Q: The target is a NADAR domain-containing protein from the Patescibacteria group: MNNQIGFYEGDFYSLSNFSAHEVVIEGVTYATAEHAYQVLKFSDSAQREKIKGAASAWLAREFGQSKKGRVENFDKIAVIKEIMRAKLLQHEDVRAALIKTGDSIILKNHPGDDGFWGCGADGTGQNVMGKIWMELRNEVAGKI

The starting design is a 63-residue minibinder: MTRAEVVEALVDVDDPEERWRIVAEYAKENHEEYGLEPDQLVDIILYRVMVKSGLFSDDDDDN

Predicted starting complex, target first:
Amino acid sequence: MNNQIGFYEGDFYSLSNFSAHEVVIEGVTYATAEHAYQVLKFSDSAQREKIKGAASAWLAREFGQSKKGRVENFDKIAVIKEIMRAKLLQHEDVRAALIKTGDSIILKNHPGDDGFWGCGADGTGQNVMGKIWMELRNEVAGKI
Amino acid sequence: MTRAEVVEALVDVDDPEERWRIVAEYAKENHEEYGLEPDQLVDIILYRVMVKSGLFSDDDDDN
């Protein structure tokens, strides 16, 4: 029987893009996974610098709401997975937390979620971010 | 001041940088009382402010 683990609040918060874990992507250091994701949405250099310099993941998200200067055909799933993989490889405590989830279903249980990245308010969402973590968990365990 | 009181105080603050600054200061001073890291407490508070204020966008980038 597989238990469910939500990472928004509780012991698994290091799995959140908002946790205070720097990530290095292609030689560039970002303060959090959220900073990296929001920067990579944009081609405009001024917007990228504004987001990169944001004082928190929350401000990076707020600055990233702009609809101008975005990369065309942004593959958000491939991008976030690469960021999450980098975070996992670069932080022992993130890796330990992921392994500790065992065989549980990992949920992004964010209360404001619309159901794409997370499970949504009614639990019927696609939970793409939780699925990516479960894929990465299998990679760490050496499963084929 | 409790985190519920902080959430209520911030519902009418429209400036996202001011909201963040207030919450960050609260979290730095109070996170140990909740057994949380400061960034964790910030997220809990700001998500609740955003839900109560109706300020979530249709963007797919929330945590």

How does it sit?

A: Its third helix lies against target Tyr8, Tyr13 and Trp58, its second meets target Ala55, Ser56 and Leu59, and its acidic tail reaches target Lys41. All structures and effects here are computed, not measured, with outcomes drawn from comparing modelled interfaces.

Q: Would the binder hold on more firmly with Trp20Tyr?

A: Trp20 rests against target Ala55, Ser56 and Leu59 and hydrogen-bonds to Ser56. The prediction is no, less firmly. The mutant has no reliable pose, suggesting that tyrosine cannot replace the broader indole ring.

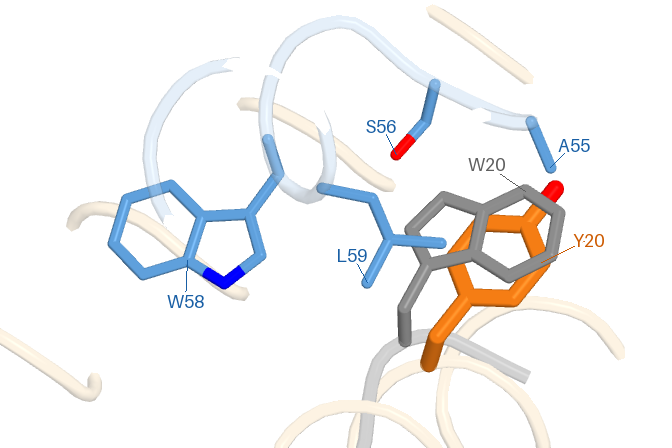
Trp20Tyr beside target Ala55, Ser56 and Leu59, with the old side chain gray, the new orange and target residues blue. Each close-up shows one of several predicted models, with close polar atoms joined by dashes; a bond that most other predictions lack is treated as absent in the text.

Q: How does Asn63Pro change affinity?

A: Asn63, the last residue, has no lasting contact. Predicted affinity is about unchanged. Proline meets target Tyr37, Ile80 and Trp117, but binder Gln40 loses a hydrogen bond, perhaps offsetting that.

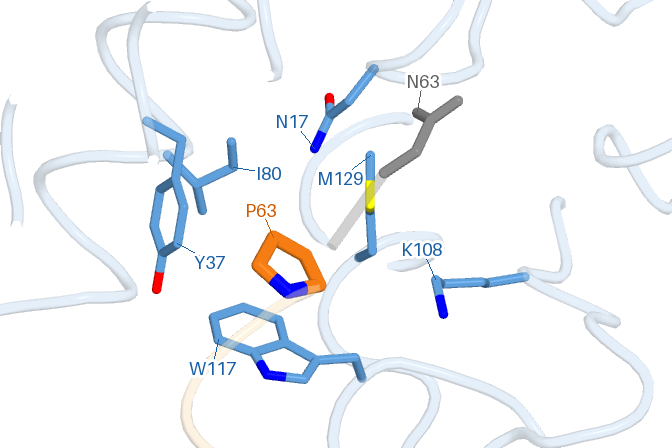
Asn63Pro with target Tyr37, Ile80 and Trp117.

Q: Is binding preserved, improved or reduced following Asp39Tyr, Leu46Tyr and Val51Leu?

A: Asp39 hydrogen-bonds to target Ala20's backbone, Leu46 leans on target Trp58, and Val51 grazes target Gly112. Modelled binding is preserved. Tyr39 trades the bond for packing against target Tyr13, Tyr46 adds target Glu62, and Leu51 has no stable partner. Gains and losses may cancel.

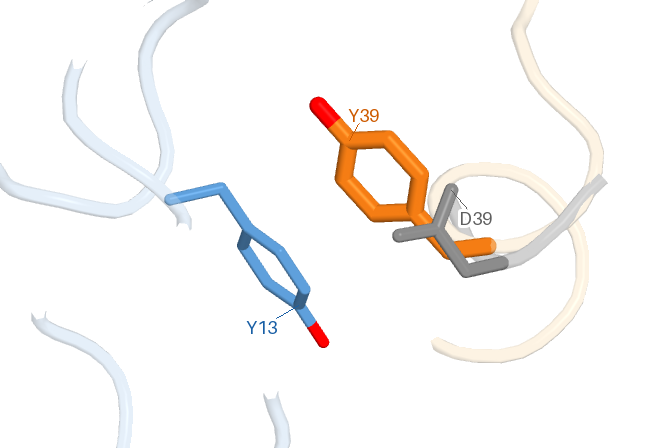
Asp39Tyr with target Tyr13.

Q: Would Asp58Lys give a firmer hold?

A: Asp58, in the tail, only brushes target Asp114. Yes, a firmer hold is predicted, and this becomes the parent sequence, the base for further mutations. Lysine hardly touches Asp114 either, so contacts explain little, though it may ease repulsion between that residue and the acidic tail.

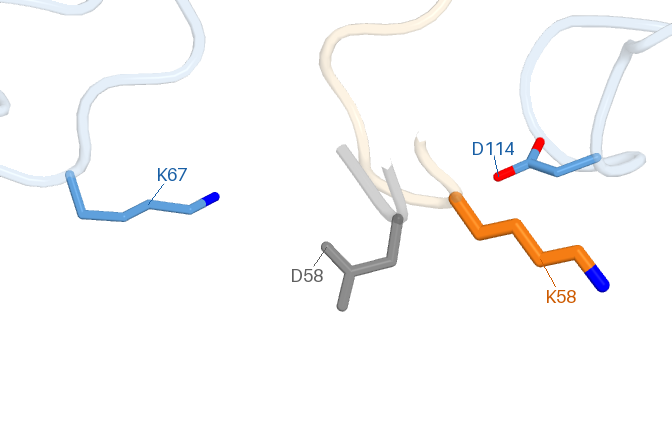
Asp58Lys with target Lys67 and Asp114.

Q: What does Gln40Asn do to affinity?

A: Gln40, in the third helix, sits against target Tyr13 and hydrogen-bonds to target Gly10's backbone. Predicted affinity rises, and the mutation is kept. Asparagine retains both contacts and also bonds to target Tyr8's backbone, so the shorter amide seems to fit this loop better. Binder Arg3 replaces Arg48 in a salt bridge with target Glu9.

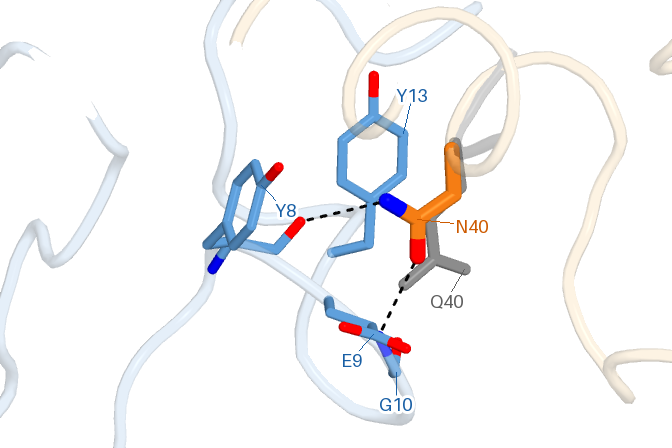
Gln40Asn with target Tyr8, Gly10 and Tyr13.

Q: Does Phe56Ile preserve, improve or reduce binding?

A: Phe56, in the loop after the third helix, lies against target Arg61 and Gly112. Computed binding is reduced. Isoleucine scarcely reaches either, probably because it lacks the ring's length and flat face.

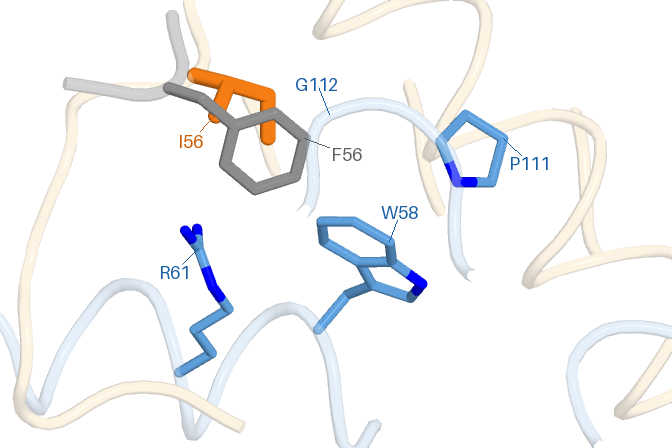
Phe56Ile with target Arg61 and Gly112.

Q: Would Asp43Ile, Arg48Trp and Asp59Trp together tighten the grip?

A: Asp43 hydrogen-bonds to target Tyr13 and Trp58 and nestles against Tyr13 and Phe18. Binder Arg48 skims target Tyr8 and Pro111, and Asp59's backbone bonds to target Lys67. No, the predicted grip is far weaker. No dependable pose emerges, and the blame cannot be assigned to any one mutation.

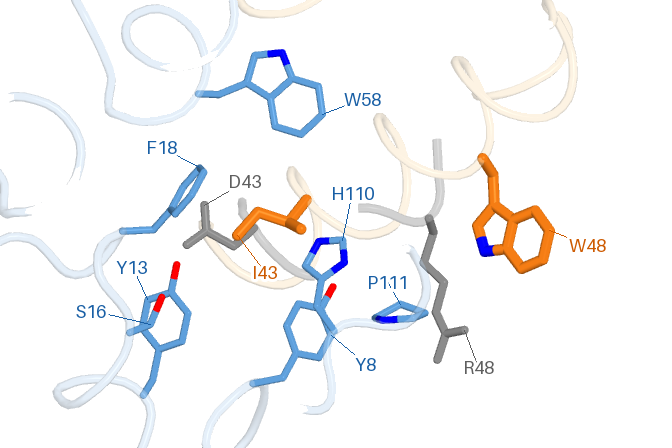
Asp43Ile and Arg48Trp with target Tyr8, Tyr13, Trp58 and Pro111.

Q: How does Asp43Met alone change affinity?

A: It removes the same carboxylate from target Tyr13 and Trp58. Predicted affinity falls sharply. Again there is no reliable pose, plausibly because methionine is longer and a poor acceptor for the tyrosine hydroxyl and indole NH.

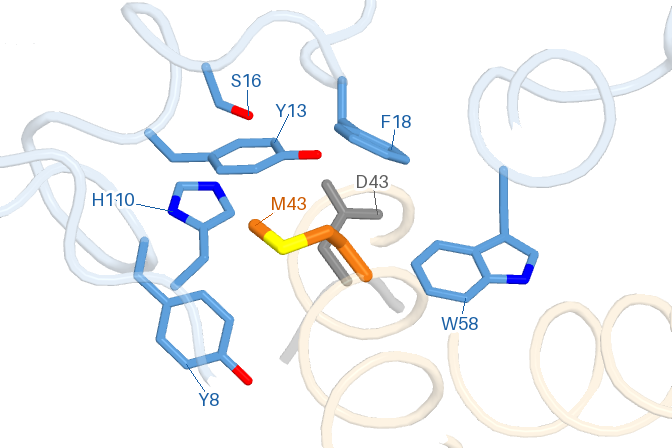
Asp43Met with target Tyr13, Phe18 and Trp58.

Q: Is binding preserved, improved or reduced by Asp62Ser?

A: In the parent sequence, Asp62 hydrogen-bonds to target Gln38 and Gln65 and pairs with target Lys41. Modelled binding is improved, so serine is carried forward. It bonds instead to target Glu34, where a neutral hydroxyl may suit better than an acid. Binder Tyr47 also gains a bond to target Gly112's backbone.

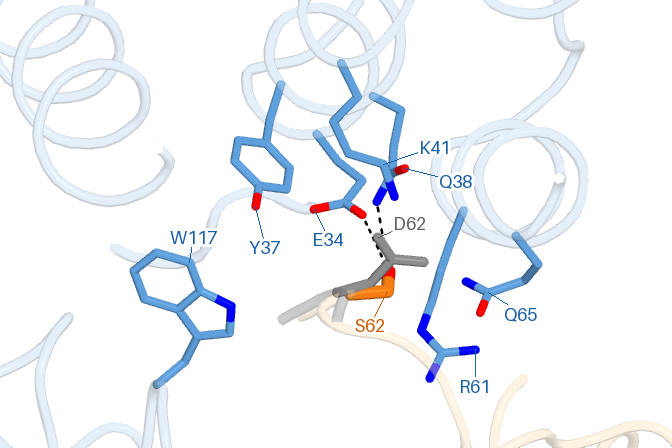
Asp62Ser with target Glu34, Gln38, Lys41 and Gln65.

Q: Would the binder hold more firmly with Ser57Gly?

A: Ser57 hydrogen-bonds through its backbone to target Arg61. No, it is expected to hold less firmly. The bond survives, so lost contacts do not explain this; glycine may make the loop too flexible.

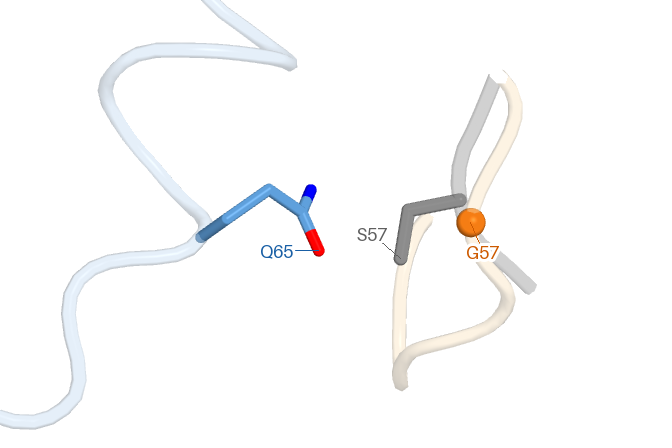
Ser57Gly with target Gln65.

Q: How do Asp39Asn, Asp43Ser and Phe56Leu affect affinity?

A: Asp39 contacts target Tyr13 and Ala20, Asp43 bonds to target Tyr13 and Trp58, and Phe56 meets target Trp58, Arg61 and Gly112. Computed affinity drops steeply. Asn39 merely grazes Ala20, Ser43 keeps only target Phe18, and Leu56 loses Arg61. Losing Asp43's bonds is a likely contributor, though this mutant does not isolate it.

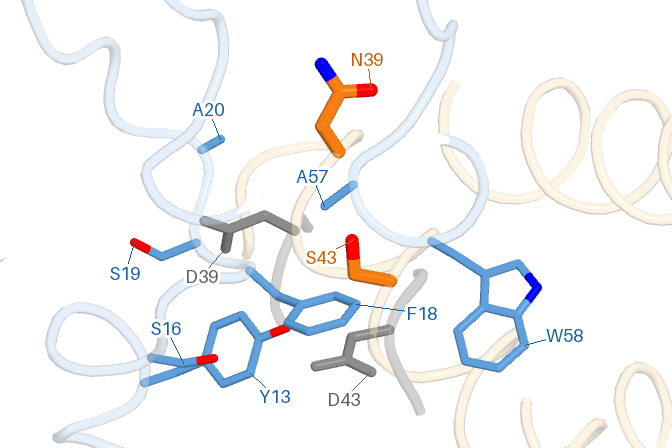
Asp43Ser and Asp39Asn with target Tyr13, Phe18, Ala20 and Trp58.

Q: On this parent sequence, does Asn63Pro preserve, improve or reduce binding?

A: Asn63 now rests on target Lys108. Predicted binding is preserved. Proline again finds target Tyr37, Ile80 and Trp117, and its backbone bonds to target Asn17, but binder Tyr47 lets go of target Gly112, possibly an even trade.

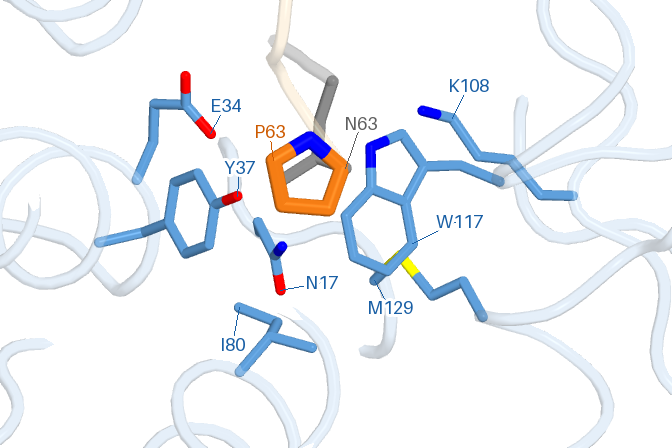
Asn63Pro with target Asn17, Tyr37, Lys108 and Trp117.

Q: Would Asp43Val strengthen the hold?

A: Asp43 still links target Tyr13 and Trp58. No, the modelled hold is far weaker. The mutant has no trustworthy pose. Valine is compact but nonpolar, suggesting that small size cannot substitute for the carboxylate's hydrogen bonds.

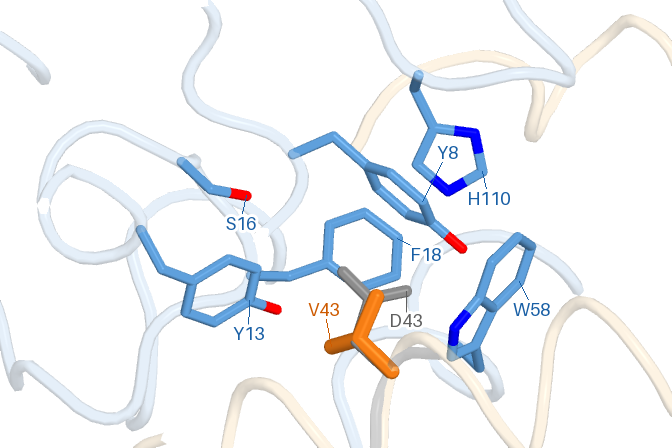
Asp43Val with target Tyr13, Phe18 and Trp58.

Q: How does Tyr47Arg change affinity?

A: Tyr47, in the third helix, lies against target Trp58, His110, Pro111 and Gly112, bonding to Gly112's backbone. Predicted affinity stays about level, so tyrosine remains. Arginine keeps the first three and adds target Tyr8, but nears positively charged target Lys108. Its long side chain apparently replaces much of the ring's packing.

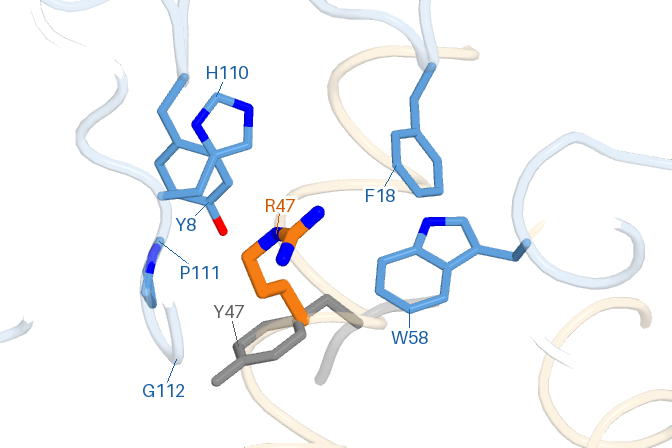
Tyr47Arg with target Tyr8, Trp58, His110 and Pro111.

Q: Is binding preserved, improved or reduced with Ala4Asp, Tyr47Arg and Ser62Asp combined?

A: Ala4, in the first helix, has no regular partner, Tyr47 sits as before, and Ser62 bonds to target Glu34. Computed binding is improved, making this the parent sequence. Asp4 makes no lasting contact, Arg47 packs as it does alone, and Asp62 touches target Tyr37 while close to the like-charged Glu34. These contacts do not explain the gain, and no single mutation can be credited.

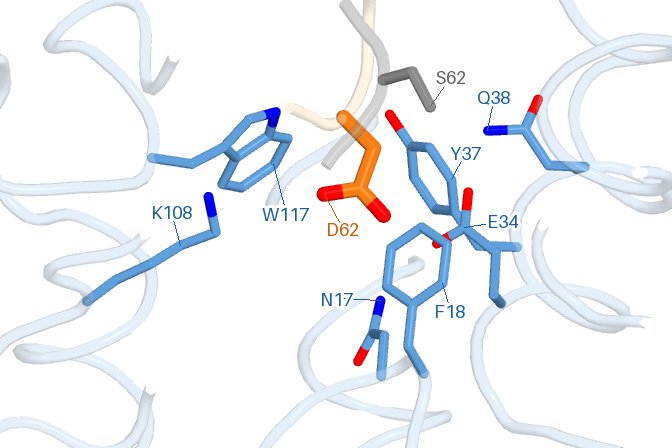
Ser62Asp with target Glu34 and Tyr37.

Q: Would Asn63Pro give a firmer hold in this setting?

A: Here Asn63 hydrogen-bonds through its backbone to target Lys108, and also to target Gly112's backbone. No, the predicted hold is weaker. Proline returns to target Tyr37, Ile80 and Trp117 but forfeits both bonds, so asparagine probably has more to lose than in the earlier settings.

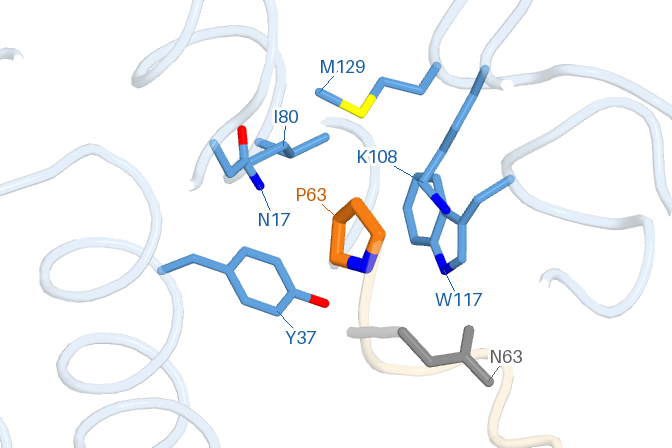
Asn63Pro with target Tyr37, Ile80, Lys108 and Trp117.

Q: Which design comes out best overall?

A: The one carrying Ala4Asp, Gln40Asn, Tyr47Arg and Asp58Lys: MTRDEVVEALVDVDDPEERWRIVAEYAKENHEEYGLEPDNLVDIILRRVMVKSGLFSKDDDDN

It has a confidently modelled interface and is predicted to bind far better than the starting design.

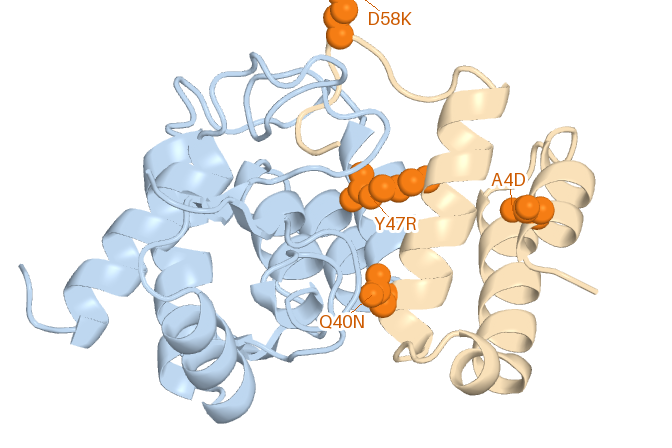
The final complex, with the target pale blue, the binder pale orange and side chains that differ from the start as orange spheres.

Q: What does this target want from a binder?

A: Above all, the predictions favor aspartate at binder position 43, hydrogen-bonded to target Tyr13 beside Trp58; every mutant replacing it fares far worse. They also favor a short amide at 40 for the target backbone at Tyr8 and Gly10, and the aromatic faces of binder Trp20 and Phe56. Binder Leu46, Met50 and either tyrosine or arginine at 47 cover target Trp58.

In the binder's tail, they prefer lysine to aspartate at 58, while the choice at 62 seems to depend on the surrounding sequence. They argue against nonpolar residues at 43, smaller side chains at 20 and 56, glycine at 57, and proline at 63 where asparagine already makes hydrogen bonds.